Nanobody swaps against an SMI1 / KNR4 family protein

Target, an SMI1 / KNR4 family protein: MEKSTIEKINDFFANNMIAKGTPSNLDEIAHAEKELGIKFDKDYVYFLLNFGGSLIKNKEIYGLHNSELMGEDSIISLTKRFREEGNEHLDWLIIGTDYAGNPIGISKEGKVLLQDYDNGELNVLAESFEDYILK

Starting nanobody (numbered sequentially, not by an antibody scheme): QGQLVESGGGLVQPGGSLRLSCADAGSTFSENIMGWYRQAPGKERELVARIGRGGGAAYADFVKGRFTISRDNAKSTLYLQMNSLKPEDTAMYYCAKRVGLGIGYWRDYWGQGTRVTVSA

Predicted starting complex, target first:
């Protein structure tokens, strides 16, 4: 993750400390990867290690330990929930939802995707997790 | 749980003020994380402010210093005090609440919005 992106995140939290989550450790992340059968994106791992599940501007980015301004669900329970809702083969990590409850996740290729259940379309929200944060 | 009703929008001059209200007819208001969002024509919905159960609040960068989110649990009402309004603040403003549905489950509920127009 680029230094300038990290500085923007820190600037937001400096004025909105309650929106910052609790950092995870490498053991917790490894357990989550094993539980889900997914290798997590490198920039997302950096985000978990330094910020945890956080509200950044207009985005809820779920982690293992979320800000009190967010729901208590972990990325484990979110990903499993959407697998149970009809995509047992889902191989991307669910990191949040849009305003209508549609899943937003990181693909194996590192893209951030939205599955819109209202129209059935799969949308690419960003080409990387870092770009997603900046949008 | 579709029982959020926003009010207080209207037409104002630049530099003016408005106070938005969001009445929650549901019975769990004090247990919910609440927020204000806005959507201008042709743009995506964006967070304006969010407030936790204990009253701690976060604001979008564009808001800092001009808007204040607050809640009155006795009246089951969420507020957004908007000062120093700019034409860029013109949008439909939505109230949202997060409702827990059991262990590991939650859902956001939205009002229908109230319109704010800032023009000379």
């Amino acid at each position: 993750m680029e230094k300038s992106t990290i500085e923007k995140i820190n600037d937001f939290f400096a004025n909105n400390m309650i929106a910052k989550g609790t950092p995870s450790n490498l053991d917790e992340i490894a357990h989550a990867e094993k539980e889900l059968g997914i290798k997590f994106d490198k920039d997302y791992v950096y985000f978990l290690l330094n910020f945890g599940g956080s509200l950044i501007k207009n985005k809820e980015i779920y982690g293992l330990h979320n800000s009190e301004l967010m729901g208590e669900d972990s990325i484990i329970s979110l990903t499993k929930r959407f697998r149970e809702e009809g995509n047992e083969h889902l191989d991307w990590l669910i990191i949040g939802t849009d305003y209508a409850g549609n899943p937003i996740g990181i693909s194996k290729e590192g893209k951030v995707l939205l599955q819109d259940y209202d129209n059935g379309e799969l949308n690419v929200l960003a080409e990387s997790f870092e770009d997603y944060i900046l949008k | 749980q579709g029982q959020l009703v926003e009010s207080g929008g209207g037409l104002v001059q630049p530099g003016g003020s408005l106070r938005l209200s969001c009445a929650d007819a549901g019975s769990t208001f004090s247990e919910n994380i609440m927020g204000w969002y806005r959507q201008a024509p042709g743009k995506e919905r964006e967070l304006v402010a969010r407030i936790g159960r204990g009253g701690g609040a976060a604001y979008a960068d564009f808001v800092k210093g001009r808007f204040t989110i607050s809640r009155d649990n006795a009246k089951s009402t969420l507020y957004l005090q908007m000062n120093s309004l700019k034409p860029e603040d013109t949008a439909m403003y939505y109230c949202a609440k997060r409702v827990g549905l059991g262990i590991g489950y939650w859902r956001d509920y939205w009002g229908q919005g109230t319109r704010v127009t800032v023009s000379a």

All structures and binding effects here were predicted by computation, and none is an experimental finding.

1. The first mutant combined I33->L in CDR1 with G104->Q in CDR3. I33 had rested against target L69 and M70, and G104 had grazed target D73. Basically, the pair pushed predicted binding upward, and it became the running best. L33 kept the same partners and Q104 only brushed target R81. Binder L47 and L101 gained backbone hydrogen bonds to target N58 and E72, respectively, while some packing was lost elsewhere. The benefit may have been indirect, and neither swap could be credited alone.

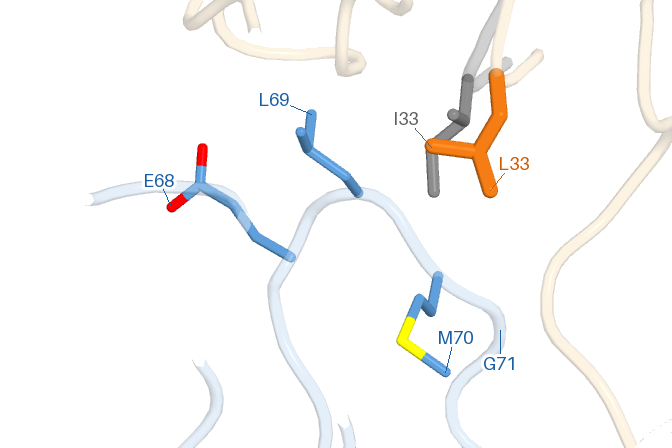
I33->L beside target L69 and M70, with the old side chain gray, the new one orange and target residues blue. In every panel, a dashed line is a polar contact in that particular model; some don't hold up in repeat predictions, and the text doesn't count them.

2. Q104->G was paired with Y105->R. Q104 had lightly touched target R81, and Y105 had no lasting contact. This variant was a weaker predicted binder than the running best and was dropped. The G104 backbone hydrogen-bonded to target D73 and R81, and R105 lay against R81, but the new bonds from binder L47 and L101 disappeared. Their loss, or the meeting of two positive side chains, may have outweighed the gains.

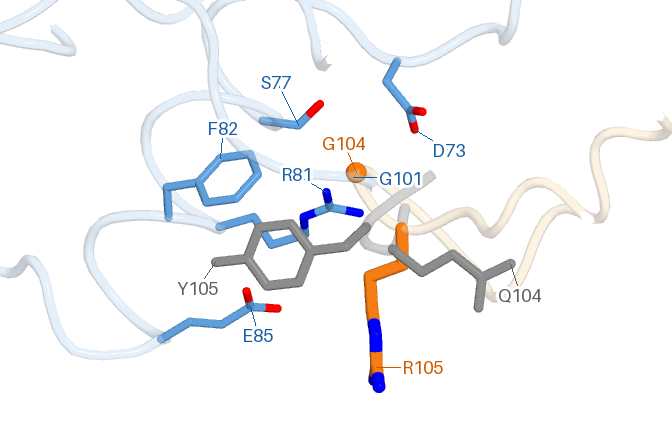
Q104->G and Y105->R near target D73, S77 and R81.

3. G100->R changed a CDR3 glycine that had no steady partner on the target. In terms of modelled binding, it was an improvement over the running best and was carried forward. R100 only skimmed target E72, but the pose shifted: binder R45 met target Y99, binder R98 bonded to the target M70 backbone, and the binder Q104 backbone bonded to target R81. Attraction to the acidic loop around E72 may have encouraged this placement.

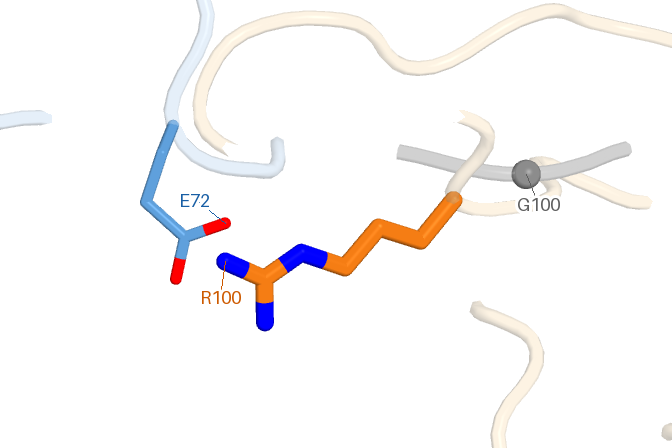
G100->R with target E72.

4. A58->Y replaced a CDR2 alanine that had sat against target N16. Against the target, this variant was predicted to perform better than the running best, and it took over that role. Y58 contacted target F12, N16, L55 and L69 and hydrogen-bonded to the backbone of target K57. Binder K64 gained a bond to N16 as binder Y59 lost one. The ring probably covered a largely hydrophobic patch beyond the reach of alanine, with the hydroxyl securing its tip.

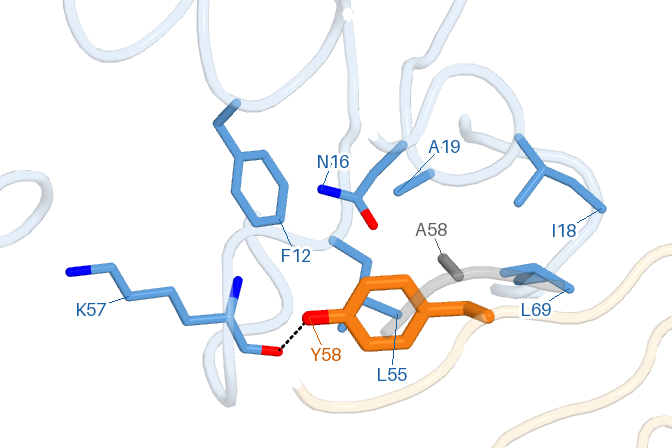
A58->Y among target F12, N16, L55, K57 and L69.

5. W106->F altered a CDR3 tryptophan that had lain along target G71, E72 and D73, with its backbone bonded to D73. The computed effect on affinity was strongly detrimental, and W106 stayed. F106 still touched G71 and E72 but lost D73, and binder Y58 and R98 lost their bonds to the target backbone. A new salt bridge from binder R53 to target E72 did not compensate. The larger indole ring seemed to help seat CDR3 along this loop.

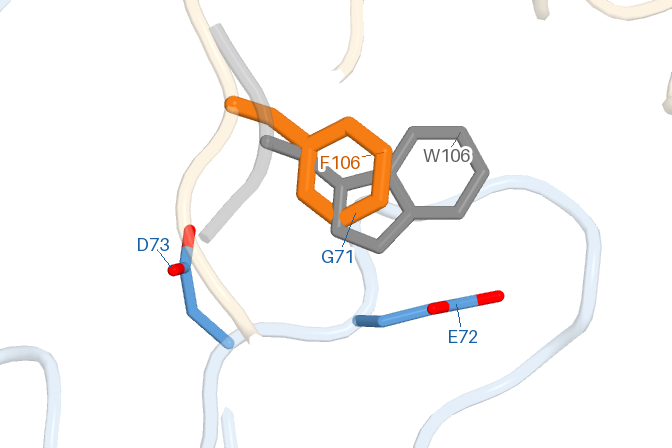
W106->F beside target G71, E72 and D73.

6. R50->F and R98->K came together. Both arginines had formed salt bridges with target E60. R50 had also contacted target L69 and bonded to its backbone, while R98 had bonded to target Y62 and the M70 backbone. What happened to predicted binding was that it went down sharply, so both swaps were discarded. F50 retained only the packing against L69, and K98 only the salt bridge. A thinner polar network around E60 was the likely cause, though each swap's share was unknown.

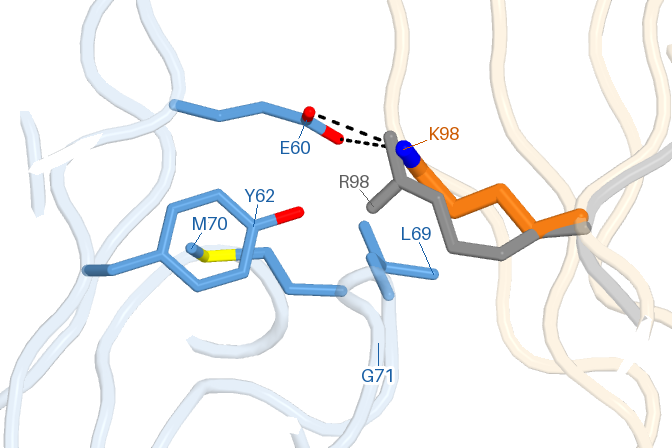
R98->K near target E60, Y62 and M70.

7. This mutant carried Y58->T and W106->Y. Y58 had covered target F12, N16, L55 and L69, and W106 had spanned target G71 through D73. Basically, the swaps pushed modelled binding far downward, and neither was kept. T58 bonded to N16 and touched target A19, L55 and L69, but lacked the F12 contact and the bond to target K57. Y106 missed D73, as phenylalanine had. Reduced reach at either position could have been responsible.

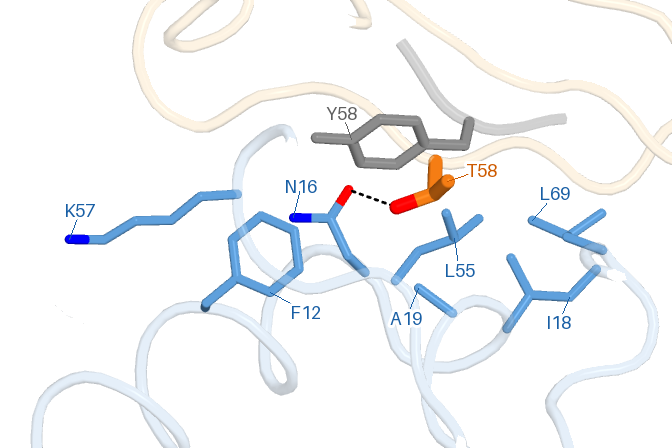
Y58->T among target F12, N16, A19, L55 and L69.

8. R98->D reversed the charge of the CDR3 residue that had engaged target E60, Y62 and M70. The variant was a much weaker predicted binder than the running best and was set aside. D98 found no stable partner, the pose moved, and binder Q104, Y105 and W106 each lost packing. A carboxylate near target E60 probably replaced attraction with repulsion, and it was also too short to take over the arginine's hydrogen bonds.

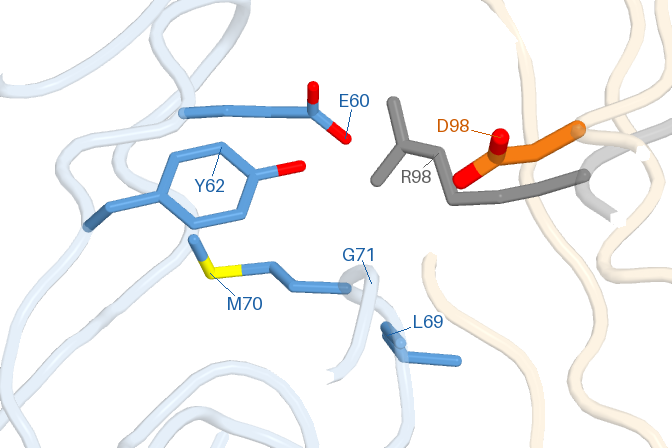
R98->D near target E60, Y62 and M70.

9. L33->H was combined with G52->D in CDR2. L33 had leaned on target M70, and G52 had just reached target L69. In terms of expected binding, this was a large step backward from the running best, which stood. No reliable pose emerged, so contacts could not explain the result. Polar side chains may have been poorly suited to these hydrophobic neighbors, and the aspartate added negative charge near an acidic loop.

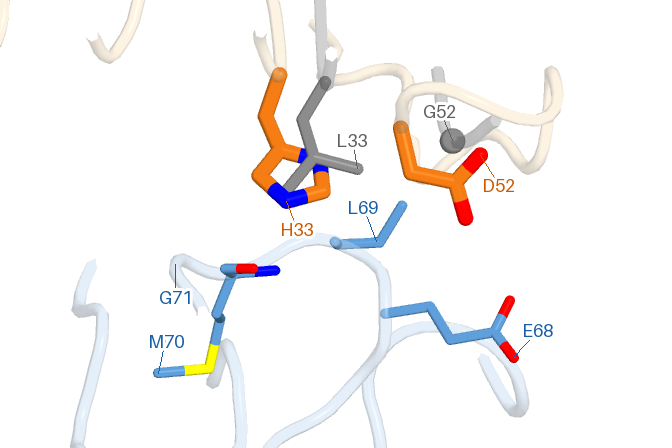
L33->H and G52->D with target E68, L69, M70 and G71.

10. L33->P was tried with W106->F. L33 had contacted target M70, and W106 had contacted target G71, E72 and D73. Against the target, the modelled variant performed far worse than the running best and was not retained. P33 touched target L69 and M70, while in a shifted pose F106 moved to target L78 and R81 and formed a backbone bond with target G101. W106->F had already been costly alone, so the proline's contribution could not be read from this mutant.

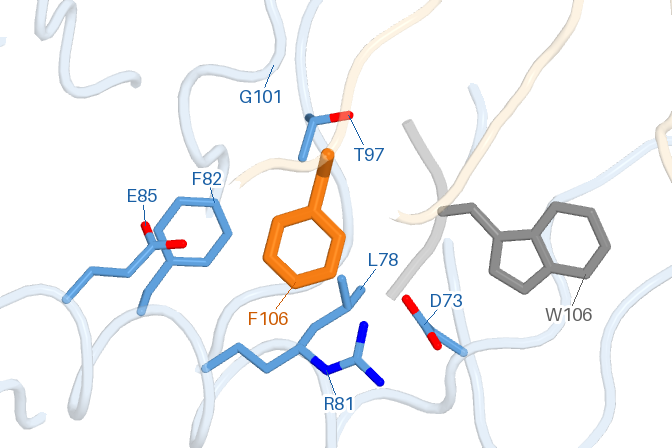
W106->F near target L78, R81 and G101, with the old binder laid onto the new pose.

11. L33->I restored the starting residue, alongside R50->K. L33 had touched target M70, while R50 had paired with target E60 and both touched and bonded to target L69. The predicted effect on affinity was beneficial, and both swaps entered the running best. I33 reached L69 as well as M70, and K50 preserved all the arginine's interactions. Fuller hydrophobic packing with the charge intact was a plausible reason, although the swaps were not tested separately.

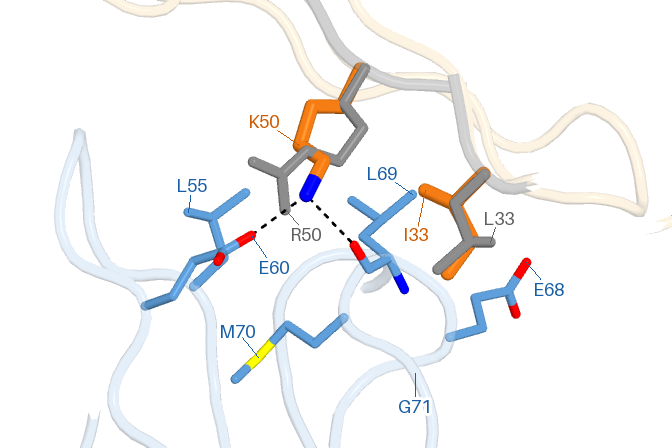
L33->I and R50->K beside target E60, L69 and M70.

12. Q104->S shortened a side chain that had rested on target E72, at a position whose backbone bonded to target S77 and R81. What happened to computed binding was that it roughly stayed put, so Q104 remained. S104 gave up the E72 contact and kept both hydrogen bonds. In this pose, the backbone apparently mattered more than the length of the side chain.

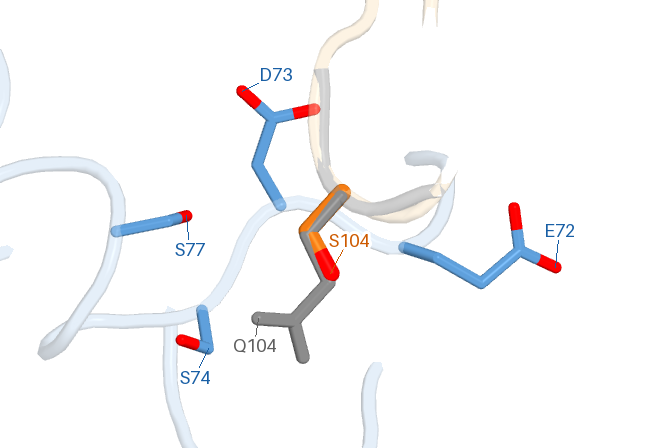
Q104->S near target E72, D73, S74 and S77.

13. Y58->R replaced the ring that had contacted target F12, N16, L55 and L69 and bonded to the K57 backbone. Basically, the swap pushed predicted binding steeply downward, and Y58 was kept. The mutant could not be placed on the target with confidence, leaving no contacts to inspect. A flexible, charged side chain was presumably a poor substitute for an aromatic ring on this mostly nonpolar patch.

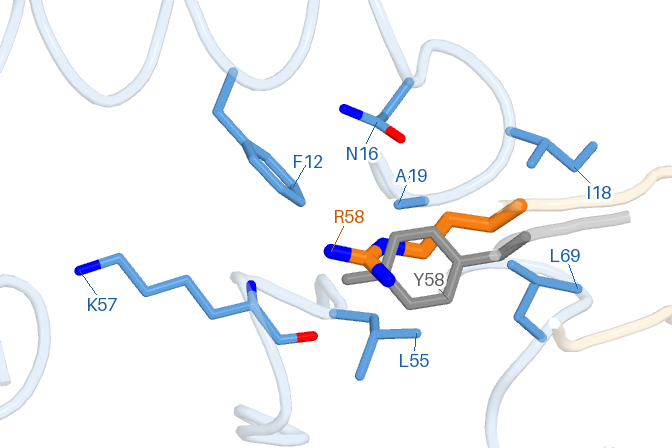
Y58->R with target F12, N16, L55, K57 and L69.

14. R100->K exchanged one basic residue for another where the arginine had made only glancing contact with target E72. The variant was essentially no different from the running best in predicted binding, and R100 stayed. K100 formed a salt bridge with E72, while binder W106 lost its hydrogen bond to the same residue. The changes may have cancelled, or a nearby positive charge may have been all that mattered.

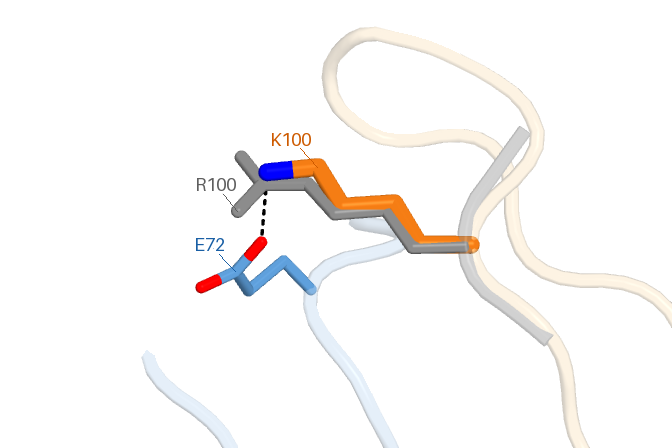
R100->K with target E72.

15. W106->P removed the tryptophan that had lain on target G71 through D73 and bonded to E72 and D73. In terms of modelled binding, it was a step backward from the running best and was dropped. P106 contacted target Y62, D73 and L78, and its backbone bonded to target T97. Binder R100 engaged E72, but binder R45, L47 and Y58 each lost an interaction. The new contacts probably made up only partly for the missing indole.

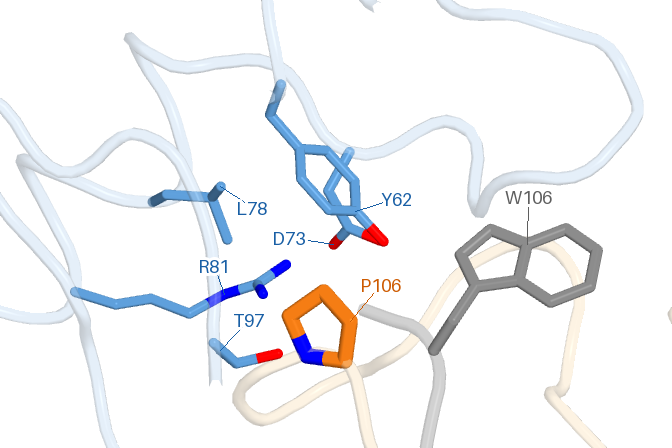
W106->P near target Y62, D73, L78 and T97, with the old binder laid onto the new pose.

16. I33->P changed the CDR1 residue that had nestled against target L69 and M70. Against the target, this variant was predicted to perform far worse than the running best, and I33 stayed. P33 kept both partners, so its own contacts did not explain the drop. Binder R98 lost its bond to the M70 backbone, and binder Q104 lost its bond to target S77. Proline restricts the backbone and lacks an amide hydrogen, which may have disturbed the neighboring CDR3.

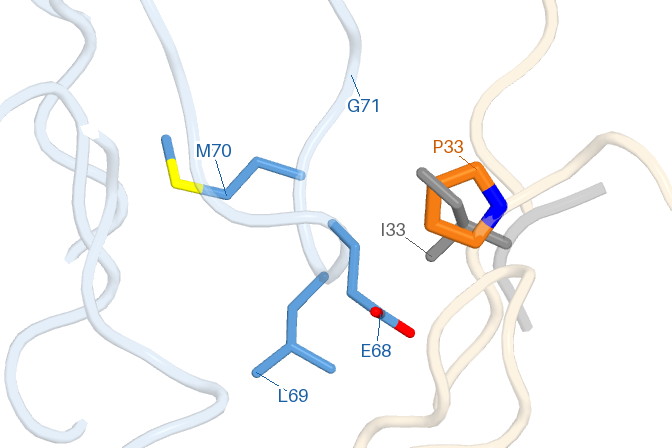
I33->P beside target L69 and M70.

The best design overall was mutant 11, which carried R50->K, A58->Y, G100->R and G104->Q relative to the start. It was predicted to bind far better than the starting nanobody, with a confidently modelled interface.

Final nanobody: QGQLVESGGGLVQPGGSLRLSCADAGSTFSENIMGWYRQAPGKERELVAKIGRGGGAYYADFVKGRFTISRDNAKSTLYLQMNSLKPEDTAMYYCAKRVRLGIQYWRDYWGQGTRVTVSA

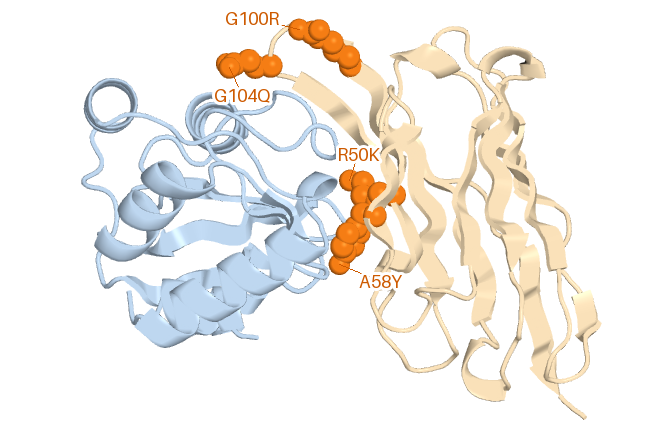
The whole final complex, with the target pale blue, the binder pale orange and side chains that differ from the start as orange spheres.

The predictions favored positive charge facing the target's acidic residues. Binder positions 50 and 98 both paired with target E60. Lysine or arginine served at 50, while arginine at 98 also reached target Y62 and the M70 backbone. Either basic residue suited binder position 100, near target E72.

They also favored large aromatics with hydrogen-bonding groups: tyrosine at binder 58 for the patch of target F12, L55 and L69, and tryptophan at binder 106 along target G71 through D73. A branched hydrophobic residue suited binder 33, against target L69 and M70. Binder 104 bonded through its backbone and accepted glutamine or serine.

The single swaps to avoid, by these predictions, were aspartate at 98, arginine at 58, proline at 33, and phenylalanine or proline at 106. Removing the charge at 50, shrinking 58 to threonine, and adding polar residues at 33 and 52 were also disfavored, though only as parts of double mutants.